Mutating an antibody Fv against replication initiator protein A

The target is replication initiator protein A from Bacillota (partial sequence): MNDTYNNSTNHNHSNHTNHQQTEFNNDALKFQVLEELPQQLQDYLNKFEIREIRIIKSVLLKGKKSFNNAHDTYYRLEDVEFEIVSVLKRFKAMLLQKNETIEAMQGYLMQSIKAELEEIHALNMRRQNMKQHNIFNQ

The starting Fv, with heavy (H:) and light (L:) chains each numbered sequentially: VH: EVQLVQSGAEVKKPGSSVKVSCKASGYAFTLSYMHWVRQAPGQGLEWIGEINANYGRTKYNQKFKDRATLTVDKSTSTAYMELSSLRSEDTAVYYCARVWSVGLSGALDVWGQGTLVTVSS VL: DIQMTQSPSSVSASVGDRVTITCKASQSISDYLAWYQQKPGKSPKLLIYKASTLASGVPSRFSDSGSGTDFTLTISSLQPEDFATYFCQQFKSTRLTFGGGTKVEIK

This is the structural model for those sequences.
């Protein structure tokens, strides 16, 4: 019988071992969620709670997929990891300023990711066109 | 025109290594991934791995991860595939093939002419 | 890894015949499928990508249908230059895998 789980009475001050074990399990779960992402994204997202990381990761992957489908491209997050971290930093600042949650603002993040990809793609297409056509813009 | 031009055929002894080059032209090399695929005589296509031409990040088929090394030289727009500890079953035509980040949704749209590597005693 | 099962392994057909080649993925790959044509002694050539889009310069007699796990390449009216081996390939995963190939022989 599991009567030892009356957590409303068991407390915290004496739970150093439970806290350390919970923190270890939390770090292991973050590693599992983050490991497929490029390093710059892993480093930044490690600041968030696991619930938040899962939401952000889902939005990033869906936004990338949506952009690639719309433009017939093959961008991976590793191609744009620095730019995406910058988007995420601005997004976090906006959440704090507006007192909003990640859950509530997923659509905003999605559009921010797609807008950044539009800018990156425009620059890459210009670079490709310069290579192919001997651009004379000097 | 977009081209991938590979180094010439090689004959190797078991236990040695081979390094195949793939020189790209006609596009911005750093906007691509270079894949390596081999085909043993009369057989199908087998993926070896890929390399990001900008950052040099690699991914390998598990079968080859301990023997294959993919590299790029951005200054010459050239990709390399090195395979070590060669065996007779490594006899195959080795292809480089491009994935272009800005188009064609991740297909291998341009292939090199292939490099025959023969491993025999 | 995603297994690609291609059938038949070979087919003999006459000029003008309709030829179909099937490709089955071990799990859903959505529409991340490509088809390649390889003639003897040559490198593969991209025919179709994203399960429906013809590569530049590919004749309209080539088409693909399907999504998810089951895909079909169709040559609506076989021509002499279509004698080749055809491969499907998934790119849903960055770990690419190919079907075993289908050799199309002209009778």
């Amino acid at each position: 019988m599991n009567d030892t789980y009356n957590n409303s009475t068991n407390h915290n001050h004496s739970n150093h071992t439970n806290h350390q074990q919970t923190e270890f399990n939390n770090d292991a779960l973050k590693f599992q969620v983050l490991e497929e992402l490029p390093q710059q994204l892993q480093d930044y997202l490690n600041k968030f709670e696991i619930r938040e990381i899962r939401i952000i990761k889902s939005v990033l992957l869906k936004g990338k997929k949506s952009f690639n489908n719309a433009h017939d491209t093959y961008y991976r997050l590793e191609d744009v990891e620095f730019e995406i971290v910058s988007v995420l930093k601005r997004f976090k600042a906006m959440l704090l300023q507006k007192n909003e949650t990640i859950e509530a603002m997923q659509g905003y993040l999605m559009q921010s990711i797609k807008a950044e990809l539009e800018e990156i793609h425009a620059l890459n297409m210009r670079r490709q066109n310069m290579k192919q056509h001997n651009i004379f813009n000097q | 025109e977009v081209q991938l031009v590979q180094s010439g055929a090689e004959v190797k002894k078991p236990g040695s290594s081979v390094k195949v080059s793939c020189k790209a032209s006609g596009y911005a090399f750093t906007l691509s991934y270079m894949h390596w695929v081999r085909q043993a005589p009369g057989q199908g296509l087998e993926w070896i791995g890929e390399i990001n031409a900008n950052y040099g990040r690699t991914k390998y088929n598990q079968k080859f991860k301990d023997r294959a090394t993919l590299t790029v030289d951005k200054s010459t727009s050239t990709a390399y595939m090195e395979l070590s500890s060669l065996r007779s079953e490594d006899t195959a035509v080795y292809y480089c093939a491009r994935v272009w980040s800005v188009g064609l949704s991740g297909a291998l749209d341009v292939w090199g002419q292939g490099t025959l590597v023969t491993v025999s005693s | 890894d995603i297994q690609m099962t291609q059938s038949p392994s070979s087919v003999s057909a006459s000029v003008g015949d309709r030829v179909t080649i099937t490709c089955k993925a071990s799990q859903s790959i959505s529409d991340y499928l490509a088809w390649y044509q390889q003639k003897p002694g040559k490198s593969p050539k991209l025919l179709i990508y994203k399960a429906s889009t013809l590569a530049s310069g590919v004749p309209s007699r080539f088409s693909d249908s399907g999504s998810g796990t089951d895909f079909t390449l169709t040559i609506s009216s076989l021509q002499p230059e279509d004698f080749a081996t055809y491969f499907c390939q998934q790119f849903k995963s960055t770990r690419l895998t190919f079907g075993g190939g289908t050799k199309v022989e002209i009778k």

All structures and binding outcomes here are computed predictions, and none has been tested by experiment.

1. Is binding to the target preserved in the H:Arg57Met/L:Tyr49Gly variant? Result: No, predicted binding is greatly reduced. H:Arg57 in CDR-H2 forms a salt bridge with target Glu81 and a hydrogen bond to the backbone of target Glu78, and uncharged methionine keeps neither. Glycine at framework position L:49 removes the tyrosine's hydrogen bond to target Asp72, and H:Leu104 loses its backbone bond to the same residue. Both mutations take partners away from acidic target residues, so either could account for the loss. The starting design remains the reference, the best design so far.

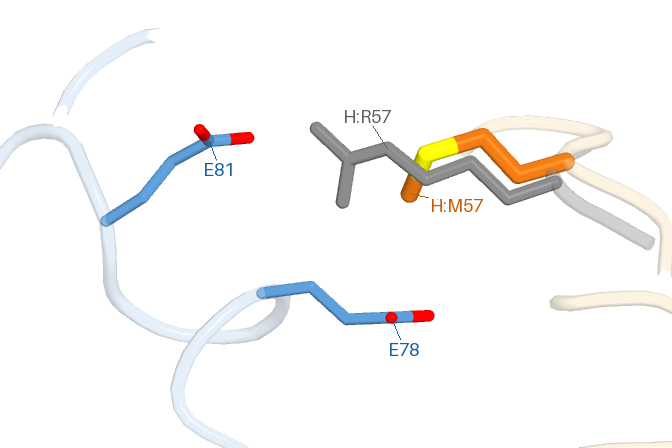
H:Arg57Met is shown near target Glu78 and Glu81, with the old side chain gray, the new one orange and the target residues blue. These views use one predicted model apiece and draw its polar contacts as dashes; only those that persist from model to model count as bonds in the text.

2. Does H:Tyr55Arg/H:Leu104Pro loosen the binder's hold on the target? Result: No, the predicted hold becomes firmer. H:Tyr55 in CDR-H2 rests against target Asp79, whereas arginine bonds to that residue's backbone, forms a salt bridge with target Glu81 and lies against target Phe82. H:Tyr33 also gains a hydrogen bond to target Glu78, although H:Arg57 loses its own. In CDR-H3, proline has no backbone NH and gives up the bond to target Asp72. A positive charge facing this acidic helix is the likelier source of the gain, but the pair is not separated. This variant becomes the reference.

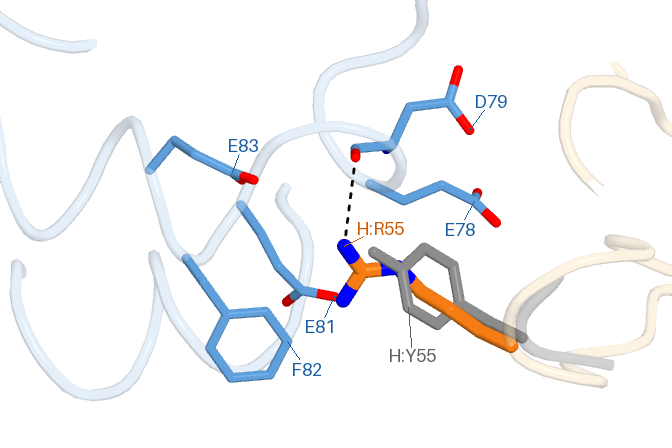
H:Tyr55Arg is shown with target Glu78, Asp79, Glu81, Phe82 and Glu83.

3. Is binding impaired by H:Leu31Ala/L:Thr94Trp? Result: Yes, it is predicted to be impaired. Shortening H:Leu31 in CDR-H1 leaves little of its contact with target Asn124. In CDR-L3, tryptophan only grazes target Arg76, against which the smaller threonine fits closely. H:Arg55 also shifts its salt bridge from target Glu81 to Glu83. Poorer packing at either mutated site may explain the decline, and the reference is unchanged.

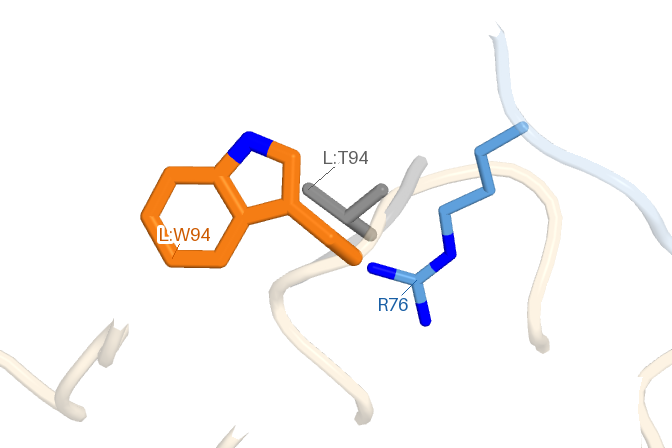
L:Thr94Trp is shown beside target Arg76.

4. With H:Arg57Ile/H:Ser101Ile/H:Val102Ile, does the binder become less sticky toward the target? Result: No, it is modelled as stickier. In CDR-H3, H:Ile101 keeps serine's backbone bond to target Tyr74 and its contact with target Tyr75. H:Ile102 still sits against target His121 and Met125 and now reaches Gln128. Larger nonpolar side chains plausibly suit this surface. H:Ile57 gives up the salt bridge to target Glu81, which may be affordable now that H:Arg55 supplies one. All three mutations pass into the reference.

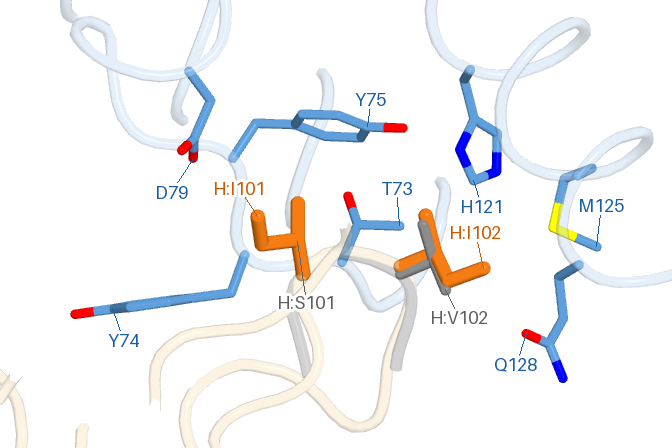
H:Val102Ile and H:Ser101Ile are shown with target Tyr74, Tyr75, His121, Met125 and Gln128.

5. Is H:Ile102Tyr/H:Gly106Gln/L:Thr94Pro expected to increase affinity? Result: No, a large decrease is expected. H:Tyr102 trades contact with target Gln128 for Thr73, and L:Pro94 hardly reaches target Arg76. H:Gln106 in CDR-H3 presses against target Tyr74 and bonds to its backbone, where glycine scarcely makes contact. However, H:Tyr33, H:Ser105 and L:Tyr49 lose hydrogen bonds to target Glu78, Thr73 and Asp72, respectively. The added bulk may disturb the fit around the target loop from Asp72 to Arg76. None of these mutations is kept.

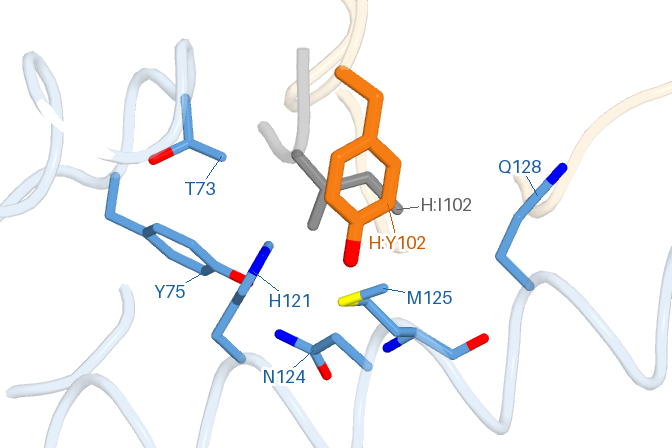
H:Ile102Tyr is shown among target Thr73, His121, Met125 and Gln128.

6. Is H:Gly26Asp/H:Leu31Arg/H:Ile101Trp worth making? Result: Probably not, as binding is predicted to fall. H:Asp26 in CDR-H1 gains a bond from its backbone to target Gln128, and H:Trp101 extends its packing to target Asp79. H:Arg31 hydrogen-bonds to target Asn124, but it puts a positive charge beside target Arg127, which leucine simply leans on. H:Thr30 also loses its bond to that arginine. Repulsion is a reasonable explanation, though the other mutations may contribute. The reference stands.

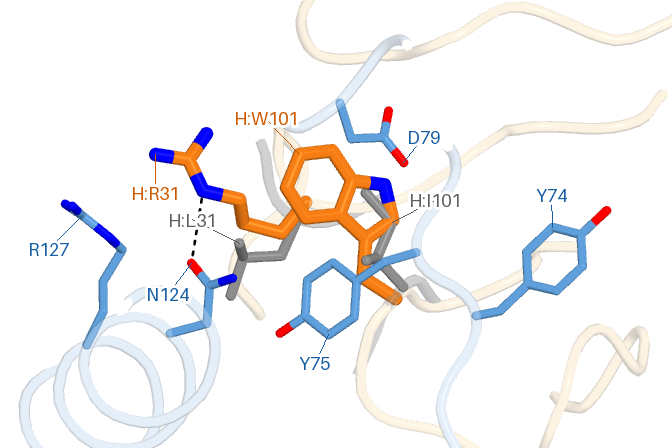
H:Ile101Trp and H:Leu31Arg are shown with target Tyr74, Tyr75, Asp79, Asn124 and Arg127.

7. Is binding preserved in the H:Ala28Asp/H:Val99Gln/H:Ile102Leu variant? Result: It is predicted to be preserved and improved. H:Asp28 in CDR-H1 keeps its backbone bond to target Gln128 and adds a salt bridge with target Arg127. H:Gln99 in CDR-H3 lies against target Tyr74 as valine does, and also hydrogen-bonds to target Arg76. H:Leu102 exchanges target His121 for Asn124 while keeping Met125 and Gln128. Elsewhere, the H:Tyr27 backbone bonds to target Lys131 and L:Tyr32 meets target Tyr74, while H:Asn52 loses its bond to target Asp79. New polar partners for the target's arginines probably help, although no mutation can be credited alone. This variant becomes the reference.

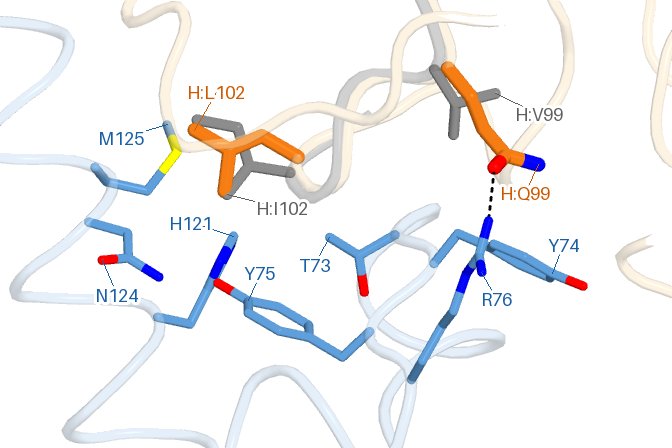
H:Ile102Leu and H:Val99Gln are shown with target Tyr74, Arg76, His121, Asn124 and Met125.

8. Does H:Ile101Tyr/H:Pro104His reduce how well the binder holds on? Result: No, the computed hold is about the same. H:Tyr101 keeps isoleucine's contacts and adds packing and a hydrogen bond to target Asp79. H:His104 restores backbone bonding to target Asp72. Meanwhile, H:Tyr27 loses its bond to target Lys131 and H:Tyr33 no longer rests on target Glu78, so gains and losses may cancel. The reference is retained.

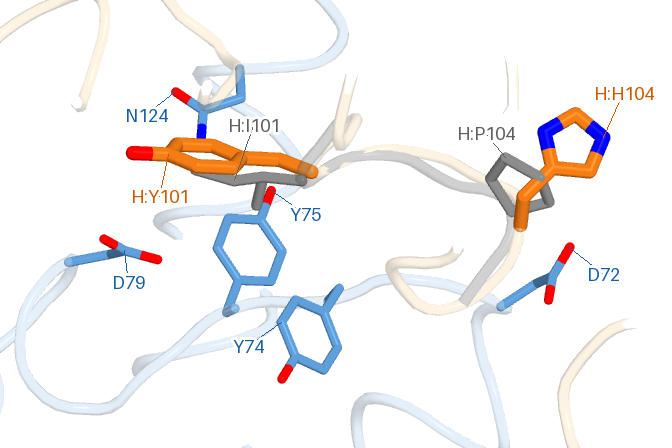
H:Ile101Tyr and H:Pro104His are shown with target Asp72, Tyr74, Tyr75 and Asp79.

9. Is binding impaired by H:Asn52Arg/H:Ile101Tyr/H:Gly106Ile? Result: Yes, severe impairment is predicted. H:Arg52 in CDR-H2 replaces glancing contacts with a salt bridge to target Asp79 and a bond to the backbone of target Glu78. H:Tyr101 and H:Ile106 both press on target Tyr74. Yet H:Tyr33 loses its grip on target Glu78, and H:Leu102 comes away from target Gln128. The contacts do not readily explain so large a drop. Since H:Tyr101 is tolerated in step 8, crowding at H:52 or H:106 is the likelier cause. The variant is set aside.

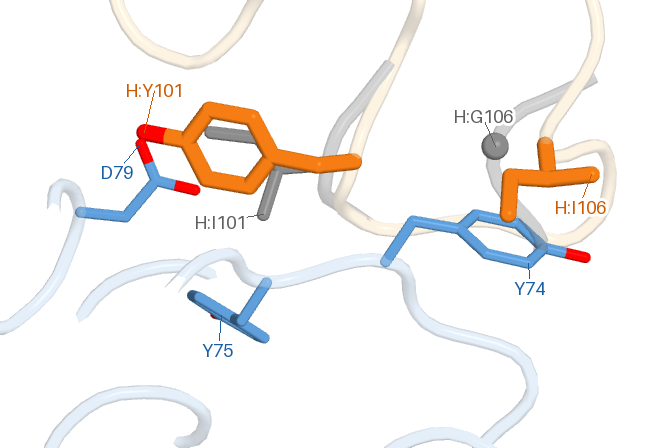
H:Ile101Tyr and H:Gly106Ile are shown with target Tyr74, Tyr75 and Asp79.

10. With H:Leu31Ser/H:Leu102Asn, does the binder become less sticky? Result: Yes, it is modelled as less sticky. H:Ser31 gains a hydrogen bond to target Arg127 but gives up leucine's packing against target Asn124. H:Asn102 touches target His121 and Met125 while losing Asn124 and Gln128, and the bond from H:Tyr27 to target Lys131 disappears. This helix face seems to prefer nonpolar cover to small polar groups, despite its own polar residues. Both leucines stay in the reference.

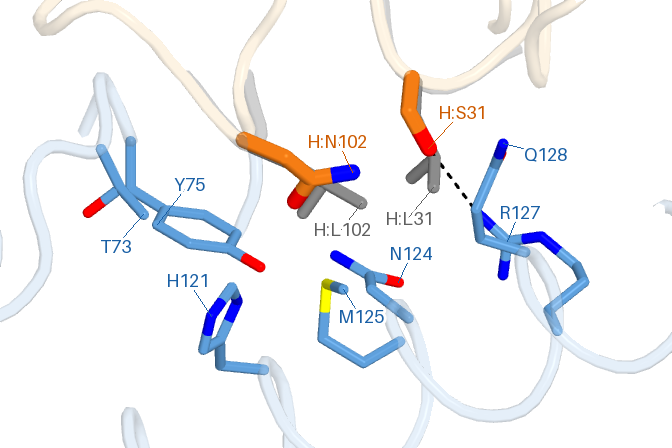
H:Leu102Asn and H:Leu31Ser are shown with target His121, Asn124, Met125, Arg127 and Gln128.

11. Is H:Tyr33Ile/H:Arg55His/H:Lys59Glu expected to increase affinity? Result: No, a steep decrease is expected. H:Tyr33 in CDR-H1 lies across target Arg76, Glu78 and Asp79 and hydrogen-bonds to the acidic pair, whereas isoleucine merely brushes the arginine. H:His55 loses the salt bridge to target Glu81 and the bond to the target Glu78 backbone. H:Glu59 in CDR-H2 removes a positive charge near target Arg76 but forms no lasting contact, and H:Gln99 and L:Thr94 also lose hold of that arginine. The losses at H:33 and H:55 probably outweigh any relief from repulsion. The reference is unchanged.

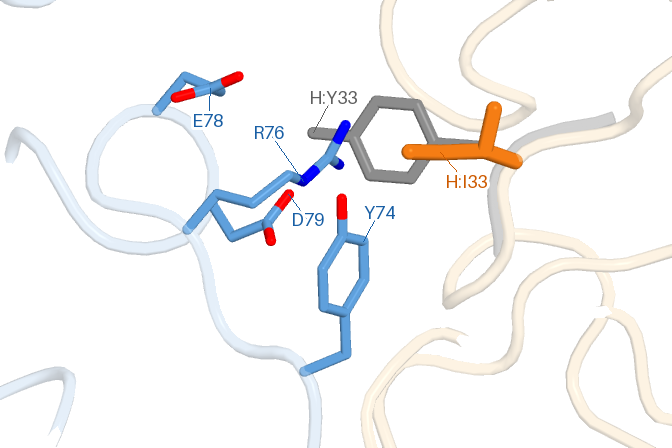
H:Tyr33Ile is shown with target Tyr74, Arg76, Glu78 and Asp79.

12. Is H:Tyr27Glu/H:Tyr33Asp worth making? Result: Probably not, as binding is predicted to fall sharply. H:Glu27 in CDR-H1 loses the backbone bond to target Lys131. H:Asp33 forms a salt bridge with target Arg76, but it sacrifices the tyrosine's packing and hydrogen bonds and brings a negative charge close to target Asp79. H:Gln99 again loses its bond to target Arg76. On a patch of mixed charge, a neutral ring with a hydroxyl appears to fit better than a short acid. Neither mutation is kept.

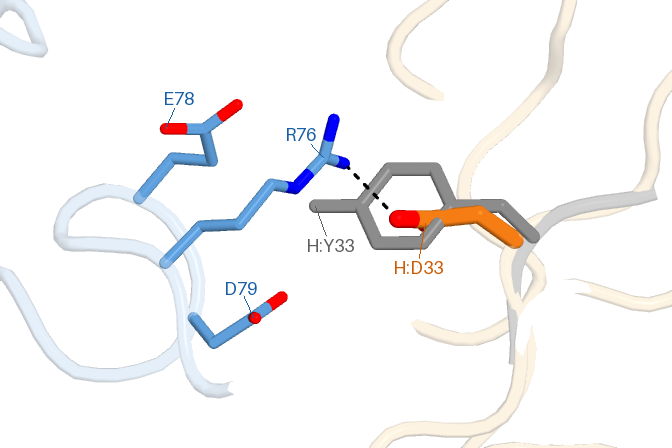
H:Tyr33Asp is shown with target Arg76, Glu78 and Asp79.

13. Is binding preserved in the H:Asp28Gln/H:Ile101Tyr variant? Result: Yes, predicted binding is essentially preserved. H:Gln28 replaces the salt bridge to target Arg127 with a bond to its backbone, and stretches along target Arg127, Gln128 and Lys131. H:Tyr101 again bonds to target Asp79, with the same losses at H:Tyr27 and H:Tyr33 as in step 8. This suggests that H:28 can do without a charge when other contacts compensate. With no clear gain, the reference stands.

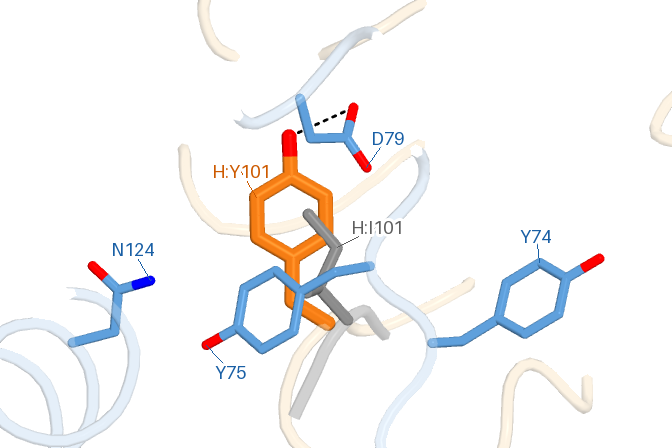
H:Ile101Tyr is shown with target Tyr74, Tyr75, Asp79 and Asn124.

14. Does H:Gly26Ser/H:Pro104Met/H:Gly106Met loosen the binder's hold? Result: Yes, the predicted hold is much weaker. H:Ser26, like glycine, only skims the target near Gln132. H:Met104 regains backbone bonding to target Asp72, though H:Ser105 loses a hydrogen bond there. H:Met106 settles against target Tyr74, while L:Tyr32 and L:Phe91 lose their packing against that ring. A plausible reading is that a side chain at H:106 displaces useful light-chain contacts. The variant is not carried forward.

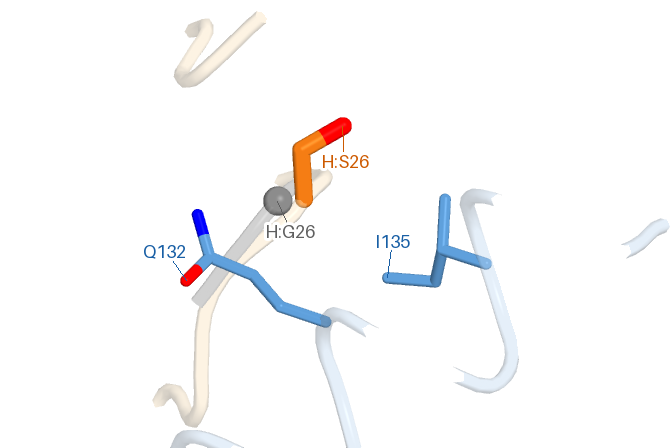
H:Gly26Ser is shown near target Gln132 and Ile135.

The best design overall is the reference from step 7, which is predicted to bind far better than the start and has a confidently modelled interface. It carries H:Ala28Asp/H:Tyr55Arg/H:Arg57Ile/H:Val99Gln/H:Ser101Ile/H:Val102Leu/H:Leu104Pro and an unchanged light chain.

Its sequence is: VH: EVQLVQSGAEVKKPGSSVKVSCKASGYDFTLSYMHWVRQAPGQGLEWIGEINANRGITKYNQKFKDRATLTVDKSTSTAYMELSSLRSEDTAVYYCARQWILGPSGALDVWGQGTLVTVSS VL: DIQMTQSPSSVSASVGDRVTITCKASQSISDYLAWYQQKPGKSPKLLIYKASTLASGVPSRFSDSGSGTDFTLTISSLQPEDFATYFCQQFKSTRLTFGGGTKVEIK

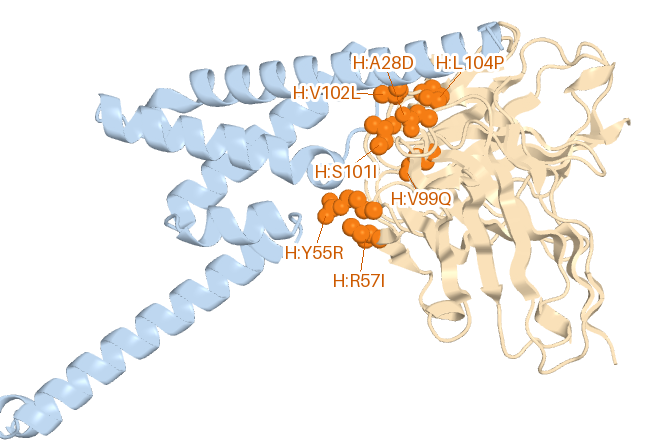
The whole final complex is shown with the target pale blue, the binder pale orange and the side chains that differ from the start as orange spheres.

What this target wants must be inferred, because every step combines mutations. At its acidic helix, around Glu78, Asp79 and Glu81, the predictions favor tyrosine at H:33 and arginine at H:55, after which H:57 need not be charged. Along the target helix from His121 to Lys131, they favor leucine at H:31, leucine or isoleucine at H:102, and aspartate or glutamine at H:28, alongside the unchanged H:Thr30 and H:Trp100.

At the target loop from Asp72 to Arg76, the favored design pairs the backbone of H:101, as isoleucine or tyrosine, with target Tyr74, and sets L:Tyr32 and L:Phe91 against that ring. L:Tyr49 and H:Ser105 hydrogen-bond to target Asp72, while H:Glu50, H:Gln99 and L:Thr94 surround target Arg76.

The predictions argue against replacing H:Tyr33 or putting a large side chain at H:Gly106, since every such variant fares far worse. They also disfavor a small or positive residue at H:31, asparagine or tyrosine at H:102, tryptophan or proline at L:94, and glycine at L:49. Overall, they favor new contacts that leave this core of packing and hydrogen bonds in place.